Antibody Fv variants against an RNA-binding S4 domain-containing protein

The binder covered a largely helical surface, mixing arginines with hydrophobic side chains, on an RNA-binding S4 domain-containing protein from Alphaproteobacteria. All structures and binding effects here were computed rather than measured.

Target: MRRPEESPPERLRIDVWLWRARVARTRALAVGLVQSGHVRVNGQRVRAPGHGLKRGDVLTIALSAAVRVLRVAEFGERRGPAAEAQALFEELGDGDGRLA

Starting Fv: VH: EVQLVQSGAEVKKPGASVKVSCKASGYTFTDYAMHWVRQAPGQGLEWIGYIIILFDIQTYARKFQGRVTMTADTSTSTVYMELSSLRSEDTAVYYCARNSEDEVSAFEYWGQGTLVTVSS VL: DVQVTQSPSSLSASVGDRVTITCRSSQSLINYNGKNALSWYLHKPGKAPQLLIYEASTRESGVPDRFSGSGSGTDFTLTISSLQPEDFATYYCQQHFDYIFTFGQGTKVEIK

Backbone model:
């Protein structure tokens, strides 16, 4: 029997997503970023690297010199080049993220 | 090329501690975790834990919680695993291992192993 | 923690035989991305373990075609389609769901 179009996954592990989105250079660093308490999802701190993100979730990511606020747009299939990674999120700011 | 080179064999008495080193080369040391795995004679492989070097964060298997400490020295690209309160059943070959580069968490790279013998 | 159990603990086989080893997990290893957090290793005395299969079914680079992995969720199989003399070793499955790692107890494959 055929395997028609598979439904896209409803959730993706936060550590994999951070890696695919190029927020972290390696999967291990994505795990560390979450375990260290540097990431909030919809305002709540997340420490479990297997936390399931859903599309529309808003991540607040405290990096050493900056805070990033990203809305999850897509999960992707792999860690691709920078342009592909940028399609996985919307960077929130005054002109693009305020209307949600 | 990725290489993991471990310290030499150790002989210890029960109740002592041992500290095994793993020197990494061929990649950006702080971008990865380092795992430790052991195998006692006649037994299978047993995961001990990891350190995420950039963040200095450790996760240990429940069995080793309280007896193991992992540290890293970024100036020498070296990870250390210290196991305290040694018993005869801690006699094993201890390996360091690194995950692959992608989302796969398999252990692609391994050190050569360090025999630790705990005997009276 | 997630546990994995292998069967059999040991087996004897002849060169050319098809060998199957099973690994059963205490819970599903499918992550949200649809991939299984399961790997297979070969370990020979005096040598470091060698990765054979990751994500349940993907062969590591340089691993011969005779090794294949299958299964999903809780039940997984490593198959050696035609056993060679160099395949005498102990084989381990390993799960890494939630970035916690557990090895099966191992399966020793002995050449008759």
């Amino acid at each position: 029997m055929r395997r028609p179009e598979e439904s896209p996954p409803e959730r993706l592990r936060i550590d994999v997503w951070l890696w695919r989105a190029r927020v972290a250079r390696t999967r291990a660093l994505a795990v560390g970023l979450v375990q260290s308490g540097h990431v909030r999802v919809n305002g709540q701190r997340v420490r479990a690297p297997g936390h399931g993100l859903k599309r529309g979730d808003v991540l607040t990511i405290a990096l050493s010199a900056a805070v990033r606020v990203l809305r999850v747009a897509e999960f992707g299939e792999r860690r691709g080049p920078a342009a592909e990674a940028q399609a996985l999120f919307e960077e929130l700011g005054d002109g693009d993220g305020r209307l949600a | 090329e990725v290489q993991l080179v471990q310290s030499g064999a150790e002989v210890k008495k029960p109740g002592a501690s041992v500290k095994v080193s793993c020197k990494a080369s061929g990649y950006t040391f702080t971008d990865y975790a380092m795992h430790w795995v052991r195998q006692a004679p006649g037994q299978g492989l047993e995961w001990i834990g990891y350190i995420i070097i950039l963040f200095d964060i450790q996760t240990y298997a429940r069995k080793f919680q309280g007896r193991v400490t992992m540290t890293a020295d970024t100036s020498t690209s070296t990870v250390y695993m210290e196991l305290s309160s040694l018993r005869s059943e801690d006699t094993a070959v201890y390996y360091c291992a690194r995950n692959s580069e992608d989302e796969v968490s398999a252990f692609e790279y391994w050190g050569q192993g360090t025999l630790v013998t705990v005997s009276s | 923690d997630v546990q994995v159990t292998q069967s059999p603990s040991s087996l004897s086989a002849s060169v050319g035989d098809r060998v199957t080893i099973t690994c059963r997990s205490s819970q599903s290893l499918i992550n949200y991305n649809g991939k299984n957090a399961l790997s297979w290793y070969l370990h020979k005395p005096g040598k470091a373990p060698q990765l054979l299969i990751y994500e349940a079914s993907t062969r590591e680079s340089g691993v011969p075609d005779r090794f294949s992995g299958s299964g999903s969720g809780t039940d997984f199989t490593l198959t050696i389609s035609s056993l060679q003399p160099e395949d005498f070793a102990t084989y381990y499955c390993q799960q890494h769901f939630d970035y916690i790692f557990t090895f099966g107890q191992g399966t020793k494959v002995e050449i008759k």

Numbering is sequential along each chain. Initially, heavy-chain CDR-H2 lay along target residues L29 to S36, CDR-H1 met R25 and T26, CDR-H3 reached W19 and R27, and the light chain flanked R13. Each trial mutated the reference, the best design so far.

1. Heavy-chain N99S replaced a CDR-H3 asparagine that had no stable target contact. The variant was predicted to far outperform the starting design in binding and became the reference. Serine made no stable contact either, but heavy-chain E101 gained contacts with target W19 and T26, and heavy-chain F55 with target S36, suggesting an indirect effect through loop shape.

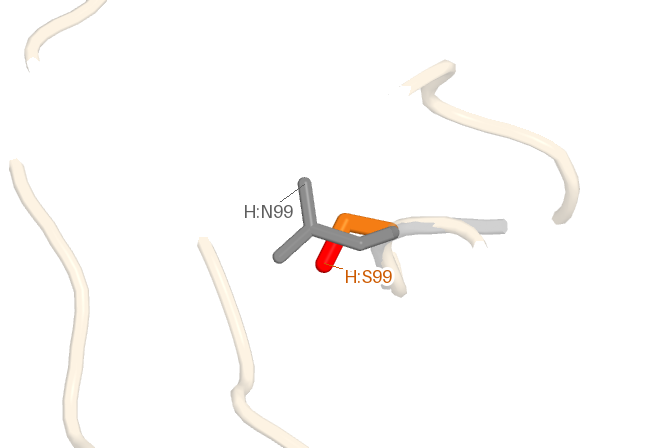
Heavy-chain N99S, old side chain gray and new orange, with no target residue (otherwise blue) close enough to draw. Dashes in these pictures mark polar contacts in a single prediction; the text goes by what most predictions agree on, which may be fewer bonds.

2. Heavy-chain V104L/light-chain F101T changed CDR3 residues that lacked stable target contacts. Carrying both, the Fv was predicted to bind more strongly and became the reference. Leucine reached target A28 and V31, while light-chain Y99 gained hydrogen bonds to target D15 and R27. Longer hydrophobic reach may have helped, although an indirect effect of the threonine was not excluded.

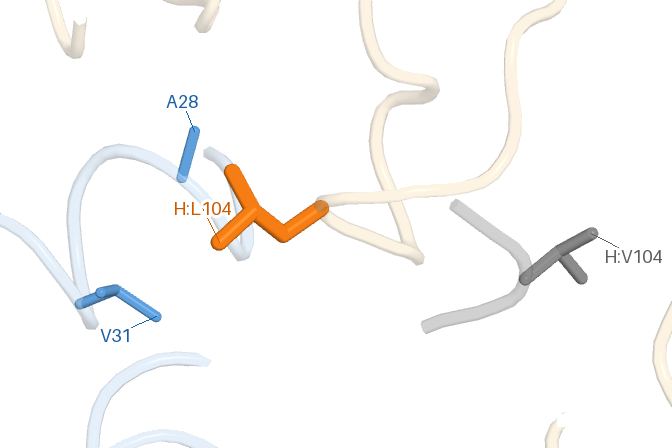
Heavy-chain V104L beside target A28 and V31, with the old binder overlaid on the new pose.

3. Light-chain D98T removed a CDR-L3 carboxylate that grazed target R13. Predicted affinity worsened. Threonine held no contact, and neighbouring light-chain Y99 lost its hold on target D15, R27 and V31. The aspartate probably complemented the arginine's charge and helped position the loop.

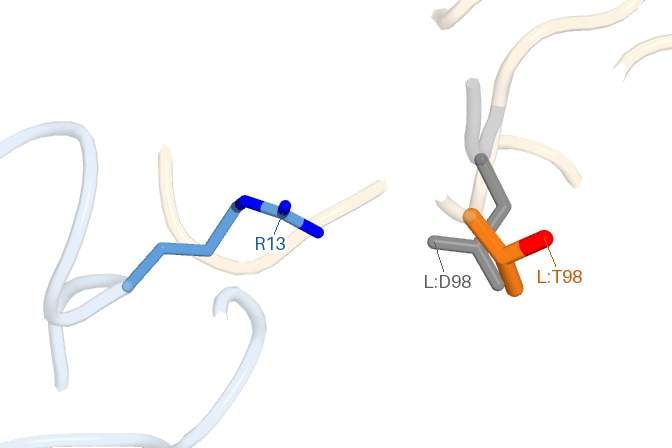
Light-chain D98T beside target R13.

4. Heavy-chain F55A/light-chain D98P replaced a CDR-H2 ring resting on target L29, G32, L33, S36 and H38, and the aspartate near target R13. Compared with the reference, the variant showed a large loss of predicted affinity. It could not be placed reliably on the target, so lost packing and proline strain remained conjectures.

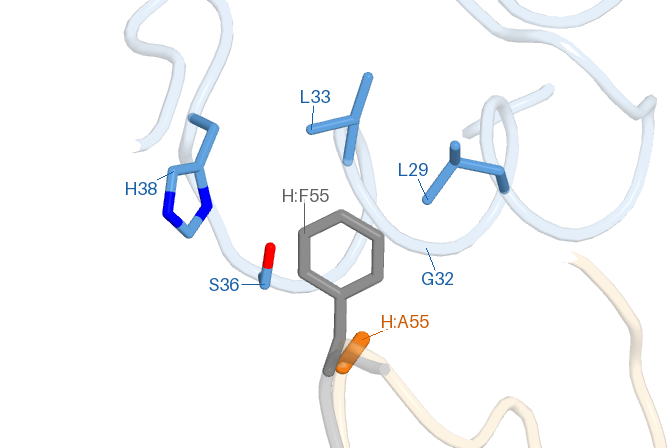
Heavy-chain F55A with target L29, G32, L33, S36 and H38.

5. Heavy-chain F55I/light-chain N33P changed the same ring and a CDR-L1 asparagine that brushed target R20 and E77. Modelled binding was impaired. Isoleucine retained only target G32 and L33, while proline met target P9. Reduced helix coverage was a plausible cause, though not isolated.

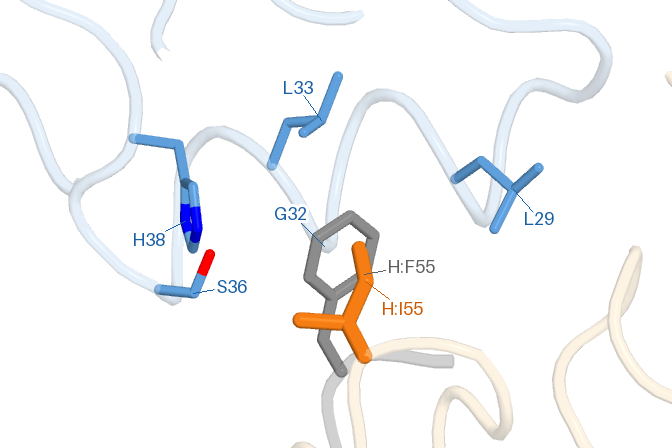
Heavy-chain F55I with target L29, G32, L33, S36 and H38.

6. Heavy-chain Y32F removed the hydroxyl from a CDR-H1 ring lying against target T26. With this mutation, predicted affinity held about steady, and the reference was retained. Phenylalanine made the same contact, suggesting that the hydroxyl contributed little.

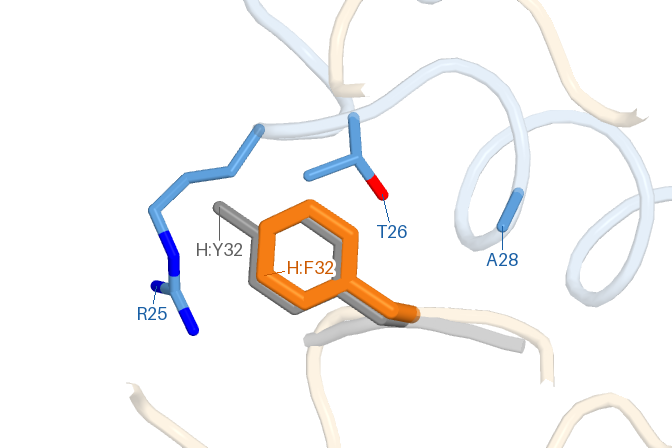
Heavy-chain Y32F near target R25, T26 and A28.

7. Heavy-chain D102L/light-chain Y99F replaced an aspartate that touched target W19 and made a backbone hydrogen bond with R27, and a tyrosine bonded to target D15 and R27. The variant underperformed the reference in predicted binding. Leucine kept target W19, and phenylalanine touched V31 and P49, but the hydrogen bonds disappeared. Either polar loss could have mattered.

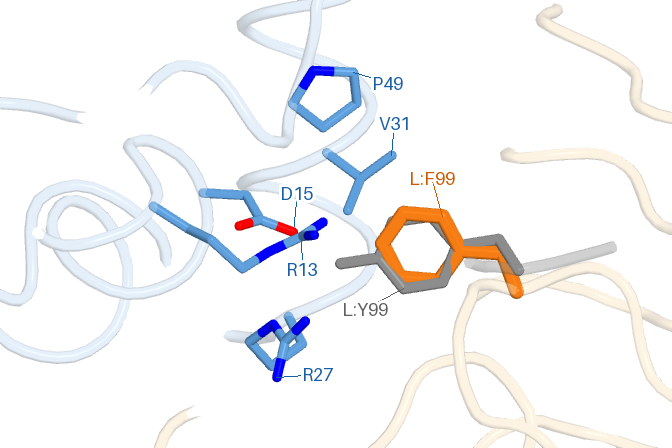
Light-chain Y99F among target D15, R27, V31 and P49.

8. Heavy-chain Y50W/A106L enlarged a CDR-H2 residue that skimmed target V31 and Q35 and a CDR-H3 residue without stable contact. Carrying these, the Fv was predicted to be a stronger binder and became the reference. Tryptophan settled against target V31, while the new leucine made no stable contact. Heavy-chain L104 gained target R27, and light-chain Y99 hydrogen-bonded to target Q35. Better packing may have outweighed contacts lost elsewhere, but neither mutation was tested alone.

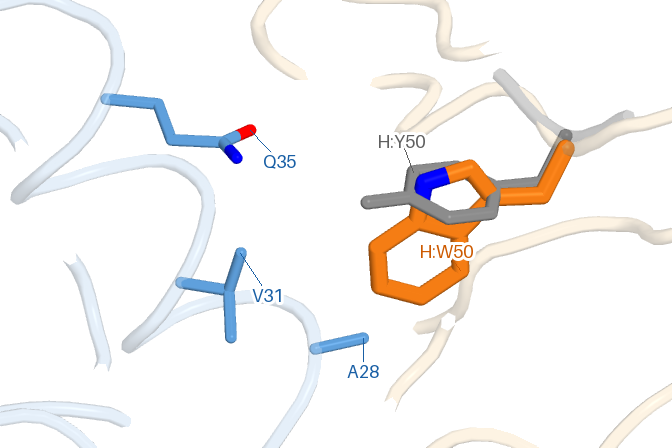
Heavy-chain Y50W near target A28, V31 and Q35.

9. Heavy-chain E101W/L104W replaced a glutamate lying against target T26, backbone-bonded to R27, and the leucine on target R27 and V31. Computed affinity worsened sharply. Heavy-chain W101 kept the backbone bond and reached target W19 and R79, but heavy-chain W104 only grazed target R27. The rings may have been too bulky for this loop's fit.

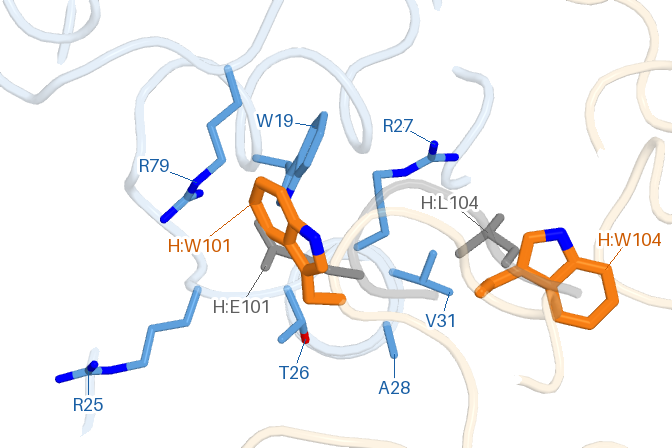
Heavy-chain E101W/L104W with target W19, T26, R27, V31 and R79.

10. Heavy-chain T30Q/light-chain Y32R changed a threonine at the edge of target L29 and a CDR-L1 tyrosine that covered target L12 and V16 and hydrogen-bonded to R27. Against the reference, the predicted loss of affinity was large. Glutamine remained peripheral, while arginine shifted to target R13 and G52, close to positively charged R11. Repulsion and the lost tyrosine contacts probably contributed.

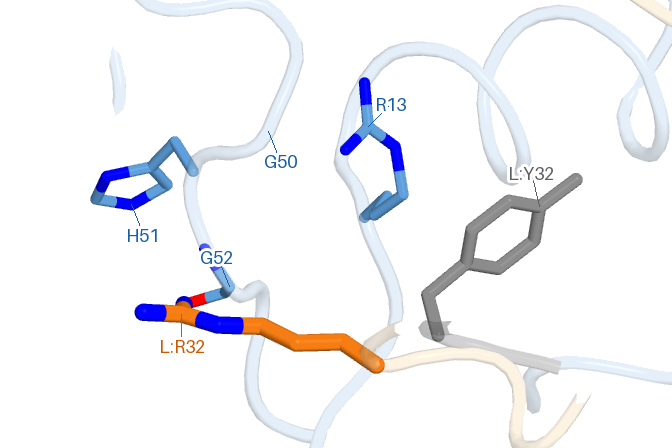
Light-chain Y32R near target R13 and G52, with the old binder overlaid on the new pose.

11. Heavy-chain E101V/L104D replaced the glutamate on target T26 and the leucine on target R27 and V31. Predicted binding was severely impaired. Valine preserved the backbone bond to target R27, but both positions lost their packing, and aspartate sat near target D15. Like charges may have compounded the loss.

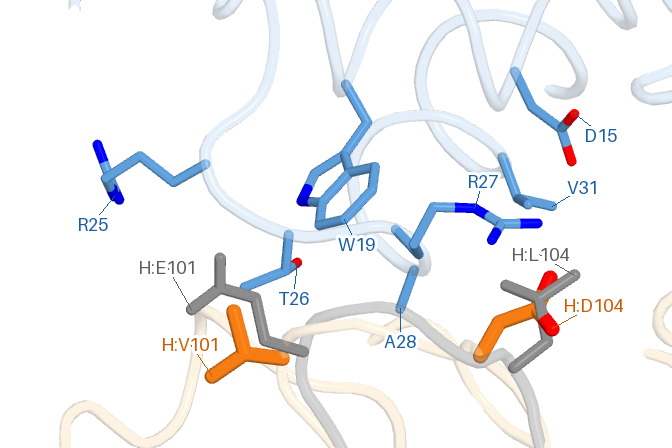
Heavy-chain E101V/L104D with target D15, T26, R27 and V31.

12. Heavy-chain F55T/E103Q altered the ring covering target L29, G32 and L33 and a glutamate only marginally contacting target R27. With these mutations, computed affinity fell. Threonine kept just target G32, and glutamine stayed marginal. Reduced helix packing seemed the likelier cause, although a negative charge was also removed.

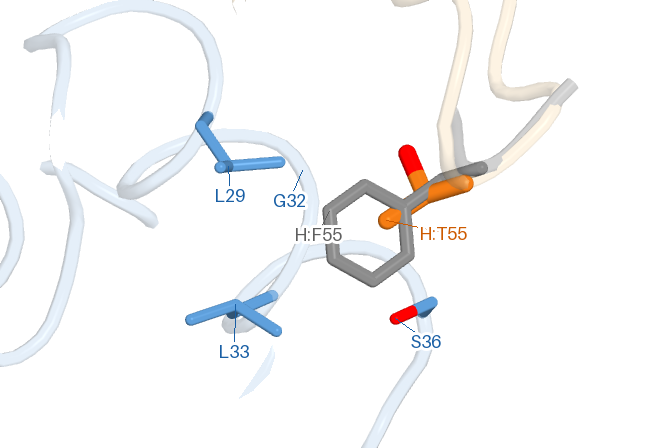
Heavy-chain F55T with target L29, G32, L33 and S36.

13. Light-chain Y32L replaced the tyrosine engaging target L12, V16 and R27. This variant underperformed the reference in modelled binding. Leucine touched target L12 and R13 but lost V16 and the R27 hydrogen bond, suggesting that hydrophobicity alone was insufficient here.

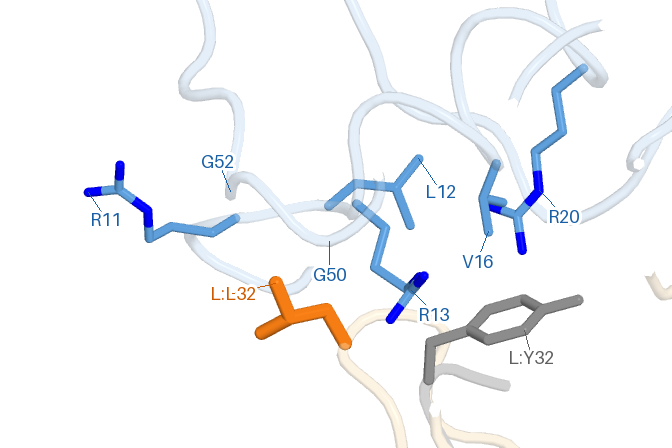
Light-chain Y32L near target L12, R13 and V16.

14. Heavy-chain I52Q/light-chain Y32F changed a CDR-H2 isoleucine seated on target V31 and G32, along with that same tyrosine. Carrying both, the Fv was expected to be a far weaker binder. Glutamine hydrogen-bonded to the target A28 backbone but lost V31. Phenylalanine touched target L12 and R13, with no hydroxyl for R27. Both losses plausibly contributed.

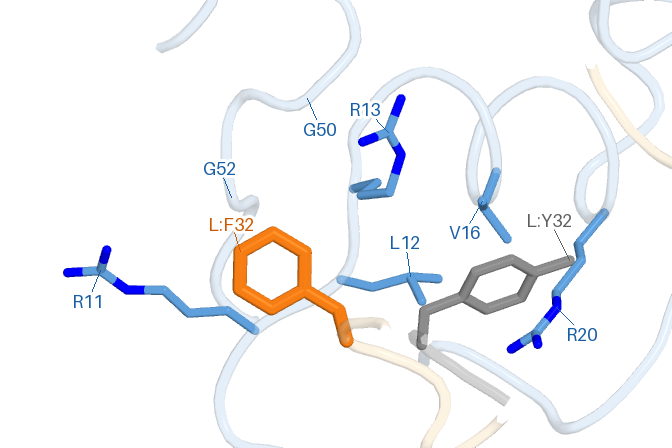
Light-chain Y32F near target L12, R13 and V16.

15. Heavy-chain I52Y put an aromatic ring in place of the isoleucine on target V31 and G32. Predicted affinity worsened greatly. No dependable binding geometry emerged, so crowding against the helix was only a possible explanation.

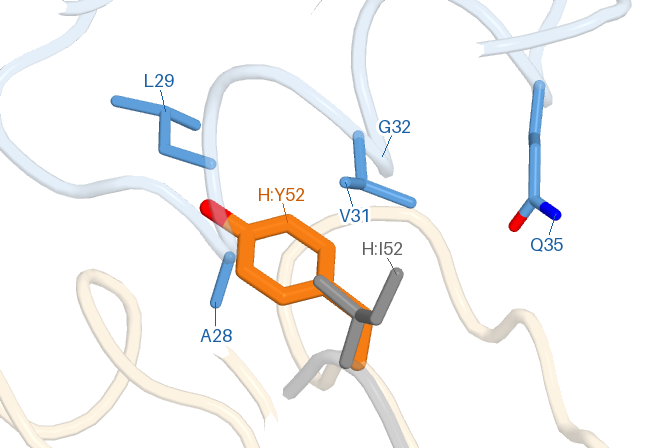
Heavy-chain I52Y with target A28, V31, G32 and Q35.

16. Heavy-chain F55S exchanged the ring on target L29, G32 and L33 for a small polar group. Relative to the reference, the variant showed a large drop in computed affinity. Serine touched and hydrogen-bonded to target Q35 instead, apparently a poor substitute for covering the leucines.

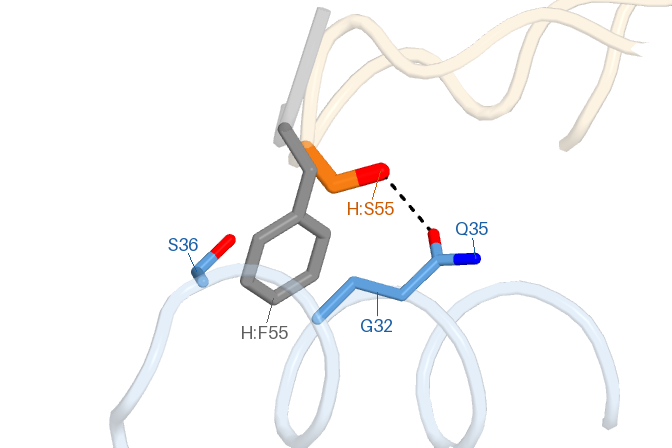
Heavy-chain F55S near target G32, Q35 and S36, with the old binder overlaid on the new pose.

17. Heavy-chain L104E/light-chain Y32W replaced the leucine on target R27 and V31 and the tyrosine on target L12, V16 and R27. Modelled binding was greatly impaired. Glutamate kept the leucine's contacts and formed a salt bridge with target R27, but lay near target D15. Tryptophan met target R13, V16 and R20 without the R27 hydrogen bond. Repulsion, that missing bond, or both may have outweighed the salt bridge.

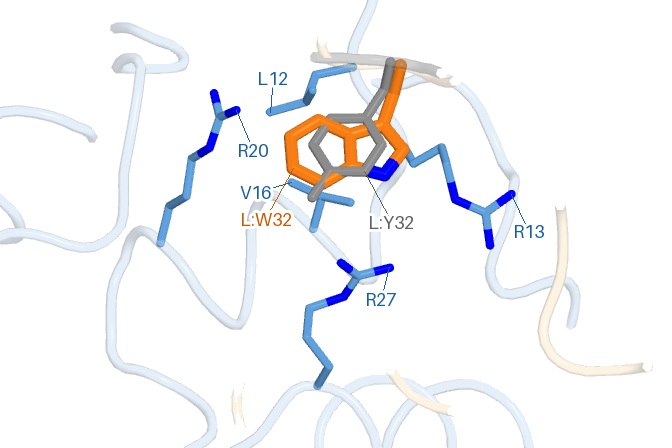
Light-chain Y32W with target L12, R13, V16, R20 and R27.

The best design came from trial 8 and carried heavy-chain Y50W/N99S/V104L/A106L and light-chain F101T. It was predicted to bind far better than the start, with a confidently modelled interface.

Final Fv: VH: EVQLVQSGAEVKKPGASVKVSCKASGYTFTDYAMHWVRQAPGQGLEWIGWIIILFDIQTYARKFQGRVTMTADTSTSTVYMELSSLRSEDTAVYYCARSSEDELSLFEYWGQGTLVTVSS VL: DVQVTQSPSSLSASVGDRVTITCRSSQSLINYNGKNALSWYLHKPGKAPQLLIYEASTRESGVPDRFSGSGSGTDFTLTISSLQPEDFATYYCQQHFDYITTFGQGTKVEIK

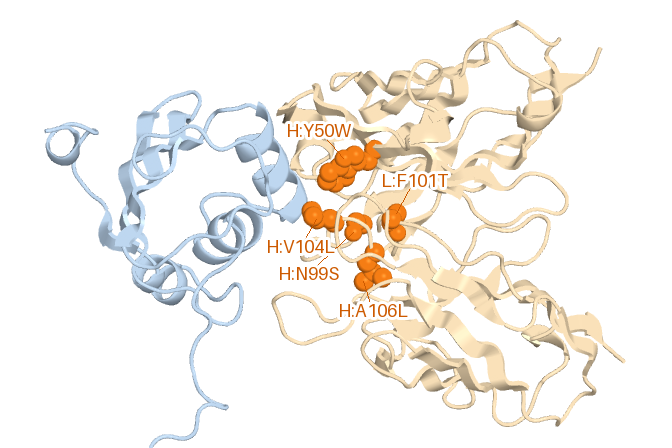
The final complex, target pale blue and binder pale orange, with side chains differing from the start as orange spheres.

The predictions favored hydrophobic coverage of the target helix from R27 to L33: an aromatic ring at heavy-chain 55, isoleucine at 52 and, on evidence from paired mutations, tryptophan at 50 and leucine at 104. They also favored serine over asparagine at heavy-chain 99, despite its lack of direct contact.

Around that patch, the preferred design met target arginines with polar groups. Light-chain Y32 and heavy-chain D102 hydrogen-bonded to target R27, while light-chain D98 and heavy-chain D31 paired with target R13 and R25, respectively. Light-chain Y99 offered a ring to target V31 and a hydrogen bond to Q35, whereas heavy-chain 32 accepted either tyrosine or phenylalanine.

The predictions disfavored smaller or polar residues at heavy-chain 55, tyrosine at heavy-chain 52, and the tested replacements of light-chain Y32 and D98. Paired mutations also argued against glutamine at heavy-chain 52 and against tryptophan or an acid at heavy-chain 104, where a negative charge near target R27 also faced target D15.